Design review: a VHH nanobody against a DUF4286 family protein

The target is a DUF4286 family protein from Gammaproteobacteria, and the binder is a nanobody (VHH); residues are numbered sequentially along each chain.

Target sequence: MKSGKKTQTAYLIAFTNPLPGKEDEYNQWYDKVHLKEVVAIDGFISGRRFKLAPHQMGGAEHQYRYMVMYEVESGKSKTIIEKLVATMPGMRIDPVVDLAESPNFLVESIGDRYLK
Starting binder sequence: QVQLVESGGGLVQVGGSLRLSCVVSGSVDGIVYMGWYRQAPGKRREMVADIFNEDQLLYAGSVKGRFTISRDNAKKTSYLQMNNVKPEDTGVYYCRLLGLSSYWGQGTQVTVSS

Here is the predicted structure of the unmutated complex.
């Protein structure tokens, strides 16, 4: 590649928990329905789900067991959030997820990937 | 400056009914849903009902068939009709609006007595 331009990356990171007794249904709904509906929104590139690993530094209590990381178009945070808000009322939201506390963060890269 | 103001809370006898209201003041750009949440003493705040639109309503299993959520878009008001209340329904009820921002009311106490 000729003096390549640095690739800017951005992510929407969201934490959720299943409702009590609904963990299997929550994971099926997330994997088979929700992830695809969100990634289909203009400005979303991909999505990947994570589960909290069993060992954490400091032994801190962790309120959330599940996380999703959506790659989104960089530099378009306002548009991304507006499209998500406009699209969500039409999505299928099963009664398996705890929406009361669902922290999410849209982040932009500010440096190059540092590789070992 | 958006505010959510709950009203209609109070004391109600087991098996009785109560209607909660939540009025939104101020301008809100984009609404994903409005909802009602409750917190019983010593417990986490839990979802009671969420309304995304007239065709998509979610209820906690413990209230399904007894509670009905609705909203009046013209009045920017959400309602929770609580029928056949049980002692387990006692708690502080919070209105929520999720949109570009997340808003919570200050809560209204509901106490179910025998």
């Amino acid at each position: 590649m000729k003096s390549g331009k640095k690739t800017q990356t951005a992510y929407l990171i969201a934490f959720t928990n299943p409702l009590p007794g609904k963990e299997d249904e929550y994971n099926q709904w997330y994997d088979k329905v929700h992830l695809k509906e969100v990634v289909a929104i203009d400005g979303f590139i991909s999505g990947r789900r994570f589960k909290l690993a069993p060992h954490q530094m400091g032994g801190a209590e962790h309120q959330y067991r599940y996380m999703v990381m959506y790659e989104v178009e960089s530099g378009k945070s306002k548009t991304i959030i507006e499209k998500l808000v406009a699209t969500m009322p039409g999505m299928r939201i099963d009664p398996v997820v705890d929406l009361a506390e669902s922290p999410n963060f849209l982040v932009e890269s500010i440096g190059d990937r540092y590789l070992k | 400056q958006v505010q959510l103001v709950e009203s209609g809370g109070g004391l109600v006898q087991v098996g009785g009914s109560l209607r909660l209201s939540c009025v939104v003041s101020g301008s809100v750009d984009g609404i994903v849903y409005m909802g009602w949440y409750r917190q019983a003493p010593g417990k986490r705040r839990e979802m009671v009902a969420d309304i995304f639109n007239e065709d998509q309503l979610l209820y906690a299993g413990s209230v399904k068939g007894r509670f009905t959520i609705s909203r009046d878009n013209a009045k920017k008001t959400s309602y929770l009709q609580m029928n056949n209340v049980k002692p387990e329904d006692t708690g502080v009820y919070y209105c929520r609006l999720l949109g570009l921002s997340s808003y919570w009311g200050q809560g209204t106490q509901v106490t179910v007595s025998s």

All structures and effects described here come from a structure prediction model and its interface score; nothing has been confirmed by experiment.

The first step is the mutation L100Y, in CDR3 of the binder. It is predicted to be beneficial, by a plain margin, and becomes the current lead. In the starting model, L100 rests against I81, E82 and V85 on a helix of the target. Y100 covers the same three residues, so the gain does not come from reaching new ones. A likely reason is that tyrosine brings a larger, aromatic surface to the two aliphatic residues, plus a polar hydroxyl that is at ease near the acidic E82. The change has a modelled cost elsewhere: the binder's R44, in the framework, loses its salt bridge with the target's E101.

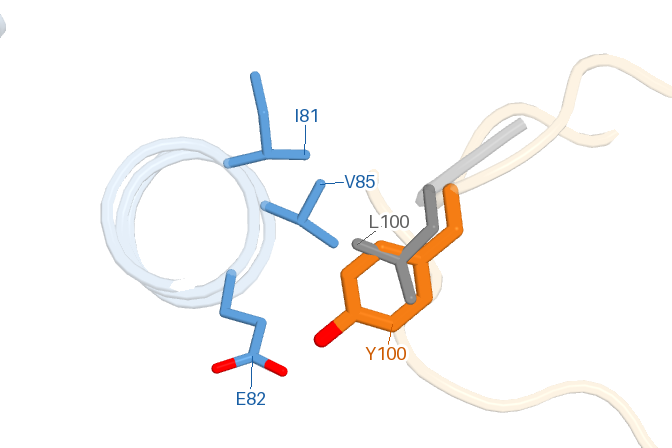
L100Y at the target's I81, E82 and V85, with the old side chain in gray, the new one in orange and the target's residues in blue. In every panel, a dashed line is a polar contact in that particular model; the text counts only contacts that most of the models share.

The second step is Q56N, in CDR2. Predicted affinity increases strongly, and the mutation is carried forward. Before the change, the side chain of Q56 hydrogen-bonds to the target's backbone at I93. The shorter N56 keeps the same amide group but bonds to the backbone at P89 and at M91 instead, two places rather than one. That extra hydrogen bonding probably accounts for much of the gain. The binder's Y33 gives up its packing against the target's L99 in the same model, a loss that the overall prediction easily absorbs.

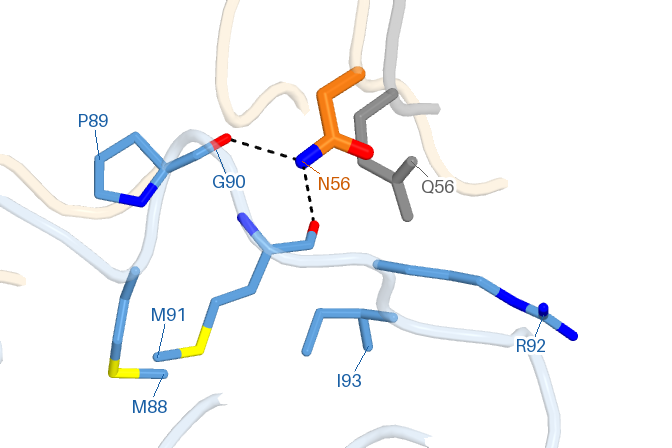
Q56N beside the target segment M88, P89, G90, M91, R92 and I93.

The third step is Y33F, in CDR1, which removes a single hydroxyl from the binder. The mutation is predicted to be neutral, so Y33 stays in the current lead. Y33 only grazes the target's L99 at this stage, whereas F33 settles against it more fully. Phenylalanine is the more hydrophobic of the two and L99 is a hydrophobic partner, so the closer contact makes chemical sense. It brings no predicted gain, however, which suggests that this spot at the edge of the interface has little influence on the result.

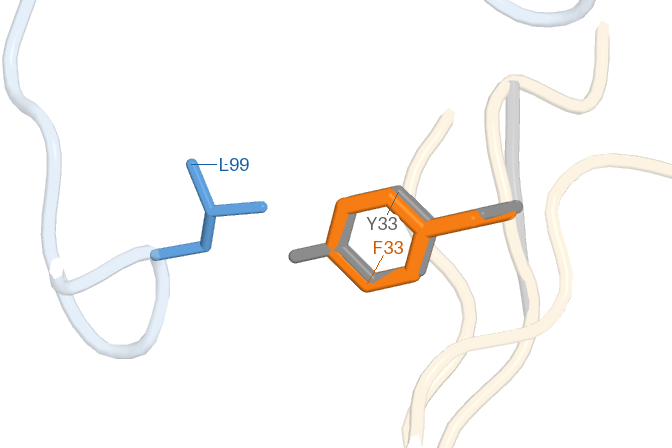
Y33F next to the target's L99.

The fourth step is Y100L, which puts leucine back at position 100 of CDR3, now with N56 in place. The mutation is expected to reduce affinity, by a plain margin, and Y100 is kept. Y100 lies against the target's I81, E82 and V85; L100 still meets E82 and V85 but no longer touches I81. Leucine is hydrophobic enough for this patch, but it is smaller than tyrosine and has neither the ring nor the hydroxyl, which may be why it covers less. The preference for tyrosine over leucine therefore holds in both backgrounds where it is tested.

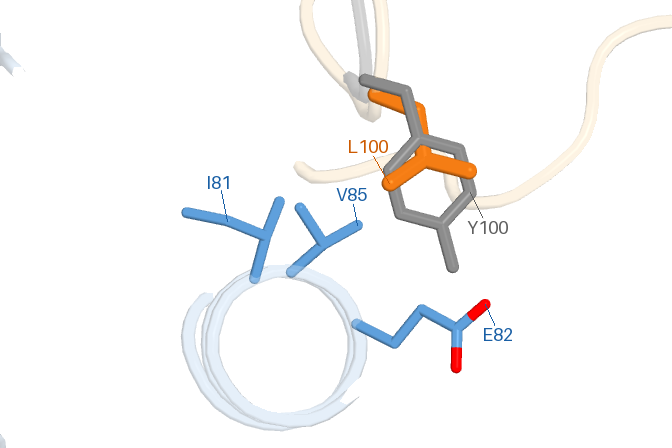
Y100L over the target's I81, E82 and V85.

The fifth step combines two mutations, Y33G in CDR1 and Y100F in CDR3. Together they are predicted to destabilize the complex severely, and the current lead is unchanged. Before the change, Y33 makes a marginal contact with the target's L99, while Y100 packs against I81, E82 and V85. For the double mutant the model offers no placement reliable enough to read contacts from. Glycine has no side chain to offer L99, and phenylalanine keeps the ring of Y100 but not its hydroxyl. The two changes arrive together, so the loss cannot be assigned to either one.

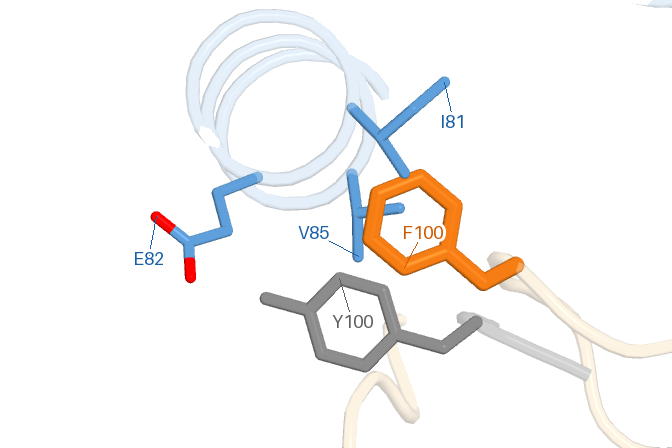
Y100F, from the double mutant with Y33G, laid onto the earlier design's pose near the target's I81, E82 and V85.

The sixth step is Y59R, at the end of CDR2. Predicted affinity decreases sharply, and Y59 remains. The contacts do not explain this. Y59 sits at the margin of the interface with only a faint touch on the target's P95, and R59 has much the same. Other binder residues even appear to gain: Y33 packs against L99, and R96 packs against A100 and hydrogen-bonds to its backbone. The mutation does exchange a neutral aromatic residue for a charged, flexible one, but how that leads to so large a predicted loss is not visible in the model.

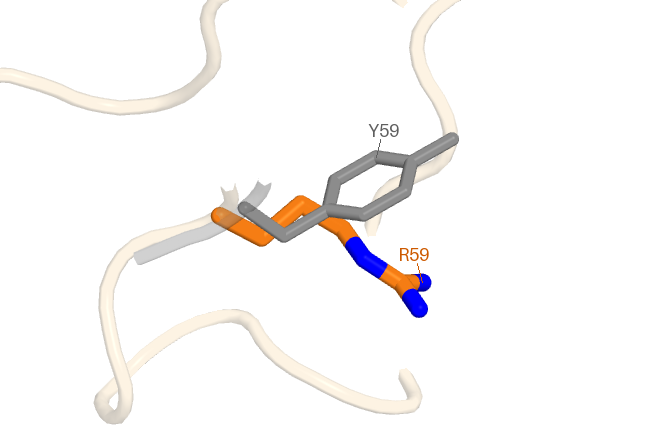
Y59R in CDR2, where no target residue is close enough to be drawn.

The seventh step pairs N56Q with L57I, neighbours in CDR2. The pair is predicted to be strongly deleterious, and the current lead stands. N56 hydrogen-bonds to the target's backbone at P89 and M91; Q56 retains only the bond at M91. Residue 57 has no lasting contact with the target as either leucine or isoleucine. The lost hydrogen bond is the visible change, and it agrees with the earlier gain from glutamine to asparagine. Still, L57I could be affecting the loop itself, so the size of the drop cannot be put down to position 56 alone.

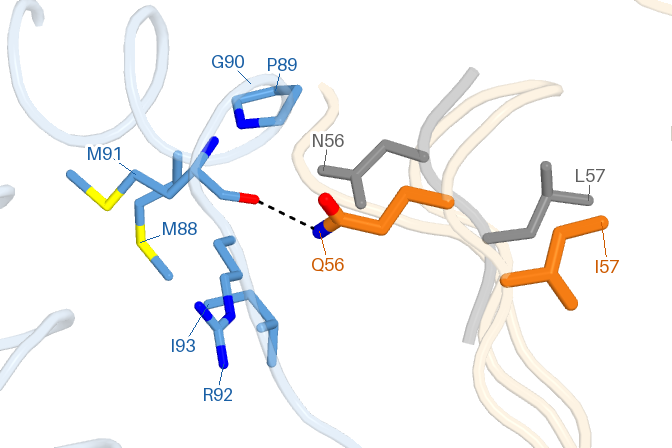
N56Q and L57I near the target's M88, P89, G90, M91, R92 and I93.

The eighth step is L58M, also in CDR2. It is expected to reduce affinity, by a plain margin, and L58 is retained. L58 packs against the target's I93, D94 and P95. M58 keeps I93 and P95, leaves D94 and reaches L99 instead. Elsewhere the binder's Y33 packs against L99 and hydrogen-bonds to its backbone, and R96 hydrogen-bonds to the backbone of A100. On contacts alone this looks like an even trade or better, so they do not account for the loss. One possibility is that methionine, being more flexible than leucine, pays more to be held in place.

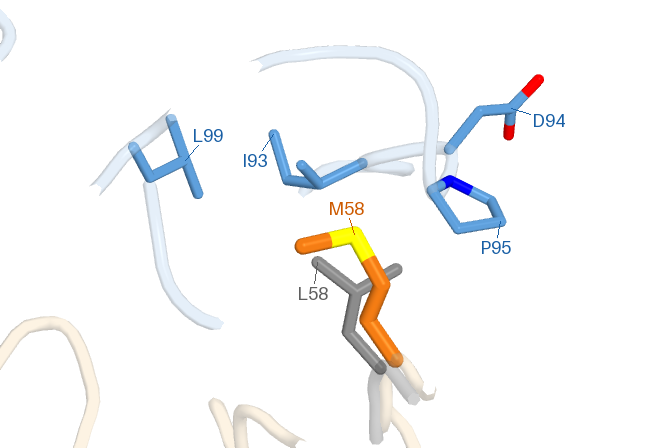
L58M among the target's I93, D94, P95 and L99.

The ninth step is N56V, a single mutation in CDR2. Predicted affinity decreases sharply, and N56 stays. The side chain of N56 hydrogen-bonds to the target's backbone at P89 and M91. Valine is purely hydrophobic and cannot form either bond, which is the likeliest reason for the loss. The model gives no dependable placement for the mutant, so whatever V56 might touch is unknown. Because nothing else changes here, this step ties a large predicted penalty directly to position 56.

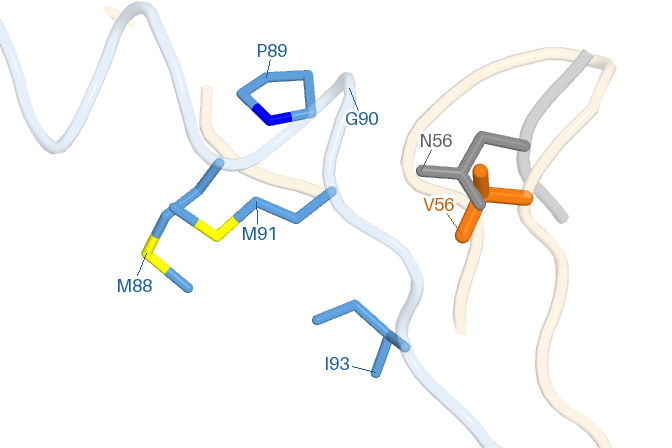
N56V beside the target's M88, P89, G90, M91 and I93.

The tenth step is Y59Q, a second substitution at the end of CDR2. It is predicted to destabilize the complex, again by a wide margin, and Y59 is kept. The faint touch of Y59 on the target's P95 disappears with Q59, which has no lasting contact at all. So slight a contact seems too little to explain the size of the effect. Glutamine is polar but uncharged, so the charge of arginine cannot be the whole story at this position. What both replacements lack is an aromatic ring, and tyrosine may matter here for the shape of the binder's own loop rather than for touching the target.

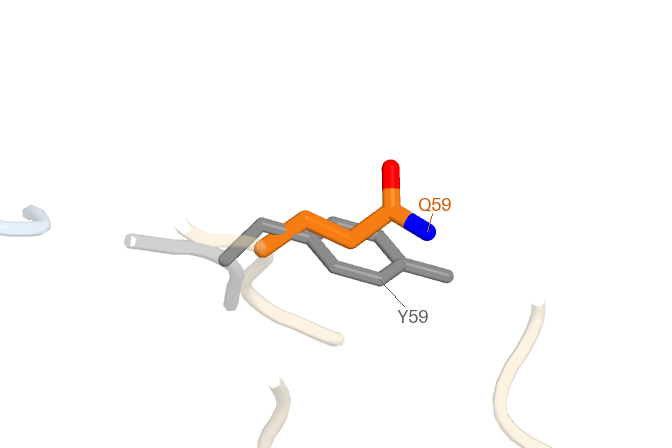
Y59Q in CDR2, with no target residue close enough to be drawn.

The eleventh step joins V32M in CDR1 with N56T in CDR2. The combination is predicted to be strongly deleterious, and neither mutation is adopted. V32 packs against the target's V85 and M88, a hydrophobic patch on its helix, while N56 holds the backbone at P89 and M91. The mutant complex has no trustworthy placement, so its contacts cannot be compared. Methionine is hydrophobic like valine but longer, and threonine is polar but lacks the amide of asparagine. Either change could be responsible, and this step does not separate them.

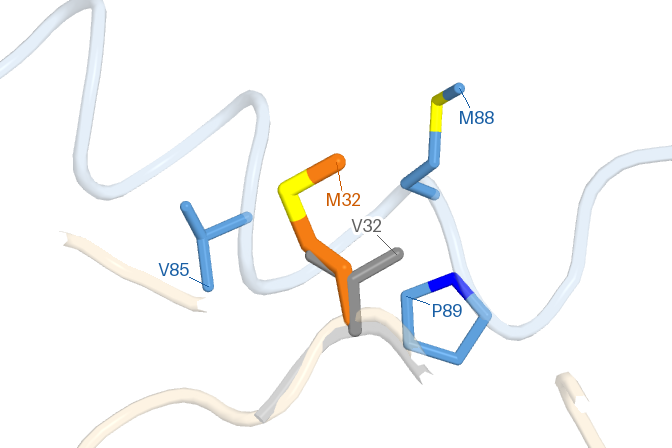
V32M, from the double mutant with N56T, near the target's V85, M88 and P89.

The twelfth step makes two changes in CDR2, N53T and N56S. Predicted affinity falls a long way, and both asparagines remain in the current lead. N53 hydrogen-bonds to the target's backbone at P89; T53 packs against P89 instead. N56 hydrogen-bonds to the backbone at P89 and M91; S56 merely brushes both residues. Serine is polar but shorter than asparagine, which probably leaves it with too little reach. All the side-chain hydrogen bonds from these two positions are gone, but the pair is tested together, so the share owed to each is open.

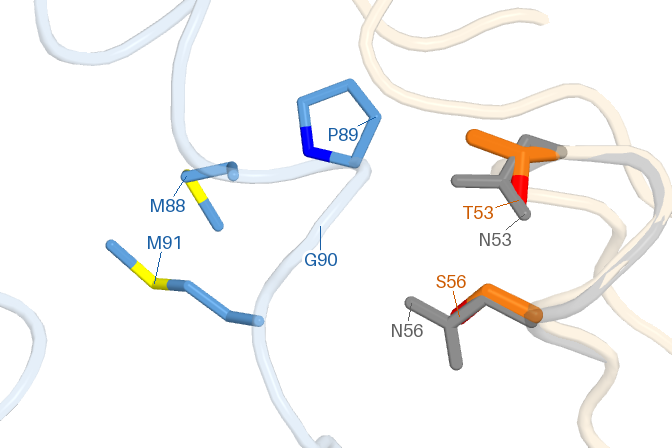
N53T and N56S along the target's M88, P89, G90 and M91.

The thirteenth step is Y100P, in CDR3. The mutation is expected to reduce affinity, plainly though not drastically, and Y100 holds its place. Y100 packs against the target's I81, E82 and V85, whereas P100 reaches only V85. Proline is smaller and has no aromatic ring, so it covers less of the helix, and this is the probable cause of the loss. Its rigid backbone might also disturb the loop, though the contacts cannot show that.

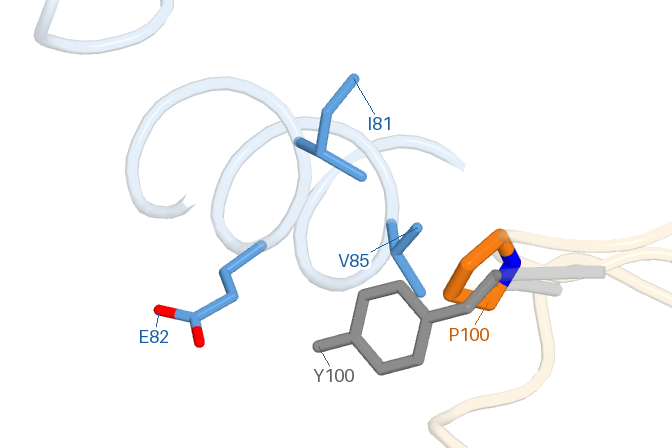
Y100P at the target's I81, E82 and V85.

The fourteenth step combines N53T in CDR2 with S102D in CDR3. Together they are predicted to be beneficial, by a plain margin, and both are carried forward. N53 gives up its hydrogen bond to the target's backbone at P89, and T53 packs against P89 in its place. Threonine's methyl group suits a hydrophobic proline, which may offset the lost bond. Neither S102 nor D102 has a lasting contact with the target, so the contacts say nothing about what the new negative charge does. The gain belongs to the pair. N53T also appears in the failed pairing with N56S, but here N56 is intact.

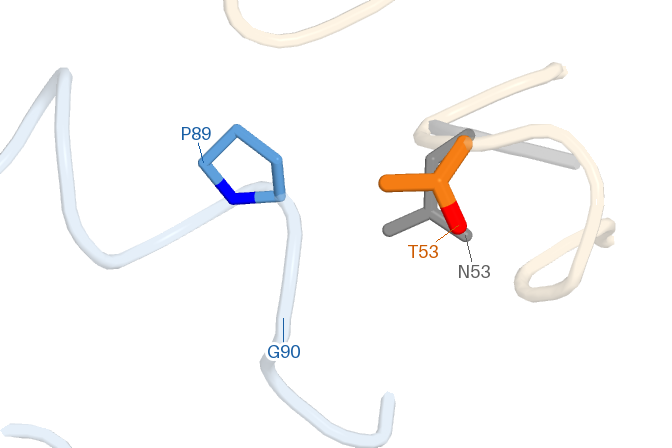
N53T, from the pair with S102D, against the target's P89 and G90.

The fifteenth step pairs G30I in CDR1 with Y100F in CDR3. The two are predicted to destabilize the complex severely, and the current lead does not move. G30 lightly touches the target's V85, and Y100 packs against I81, E82 and V85. The model again yields no placement firm enough for contacts to be read. Isoleucine puts a bulky side chain where there was none, which could crowd this part of the interface, while phenylalanine drops the hydroxyl of Y100. Y100F has now appeared twice in heavy predicted losses, each time with a partner, so its own effect is still unresolved.

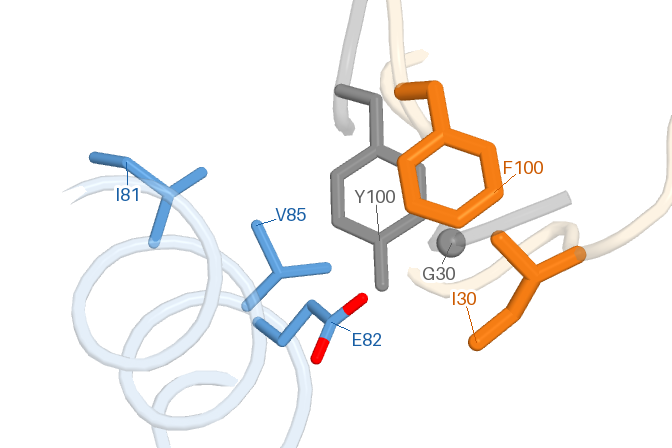
G30I and Y100F laid onto the earlier design's pose near the target's I81, E82 and V85.

The sixteenth step is N56F, alone in CDR2. It is predicted to be strongly deleterious, and N56 stays. Phenylalanine is large and aromatic, and like valine it has no polar group with which to replace the hydrogen bonds of N56 to the target's backbone at P89 and M91. That loss is the likeliest reason, although the mutant has no reliable modelled placement to confirm it. Added hydrophobic bulk, at least, does not appear to compensate.

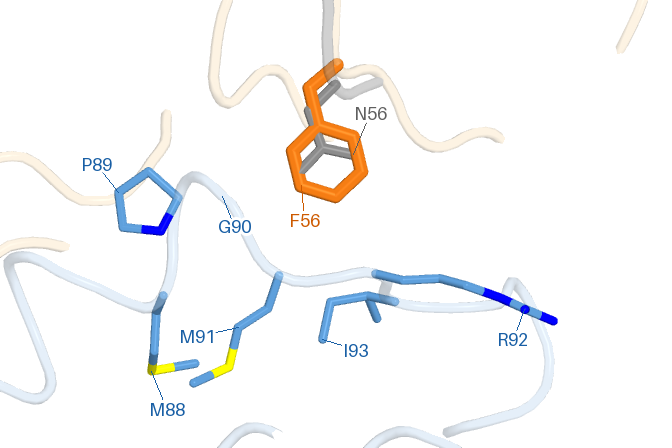
N56F laid onto the earlier design's pose beside the target's M88, P89, G90, M91, R92 and I93.

The seventeenth step is I31L, in CDR1. The mutation is predicted to make no real difference, and I31 is kept. I31 only skims the target's V85 and P89, and L31 does the same. The two side chains are equally hydrophobic in kind and contain the same atoms in a different branching, so a flat result is unsurprising at a contact this light.

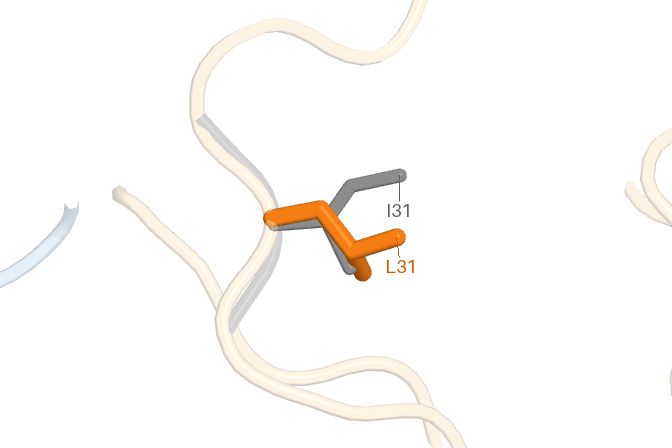
I31L in CDR1, where no target residue is close enough to be drawn.

The best design overall is therefore the one that emerges from the fourteenth step, carrying N53T, Q56N, L100Y and S102D. Its predicted affinity is far above that of the starting binder.

Final binder sequence: QVQLVESGGGLVQVGGSLRLSCVVSGSVDGIVYMGWYRQAPGKRREMVADIFTEDNLLYAGSVKGRFTISRDNAKKTSYLQMNNVKPEDTGVYYCRLLGYSDYWGQGTQVTVSS

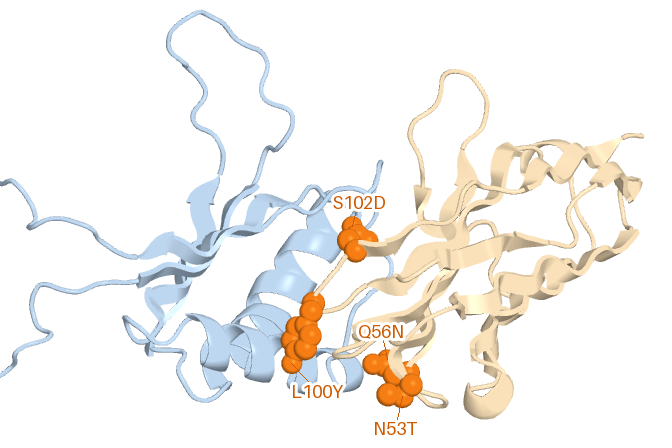
The whole final complex, with the target in pale blue, the binder in pale orange and the side chains that differ from the start as orange spheres.

For this target, the predictions favor a binder that does two things: hydrogen-bond to the exposed backbone around P89 and M91, and cover the helix face formed by I81, E82 and V85. Position 56 carries the first task and wants asparagine. Valine and phenylalanine, each tested alone, are predicted to cost a great deal; glutamine is weaker in the starting background; and glutamine, threonine and serine all fare badly later, though always with a second mutation. Position 100 carries the second task and wants tyrosine. Leucine and proline are both predicted to be worse, while phenylalanine is untested by itself. Around these, V32 packs against V85 and M88, F52 against P89 and I93, and L58 against I93, D94 and P95, so hydrophobic side chains suit these places; at 58, leucine is favored over methionine. R96 adds a hydrogen bond to the backbone of L99, and R44 a salt bridge to E101. Threonine at 53 looks acceptable while N56 is present, but its benefit is not separated from that of D102. Position 59 is best left as tyrosine, since arginine and glutamine are both predicted to be costly for reasons the contacts do not show. Conservative changes at 31 and 33 appear to matter little. The main things to avoid are losing the hydrogen-bonding side chain at 56, shrinking the one at 100, and judging a mutation by its count of contacts alone, because Y59R and L58M both gain contacts and are still expected to bind less well.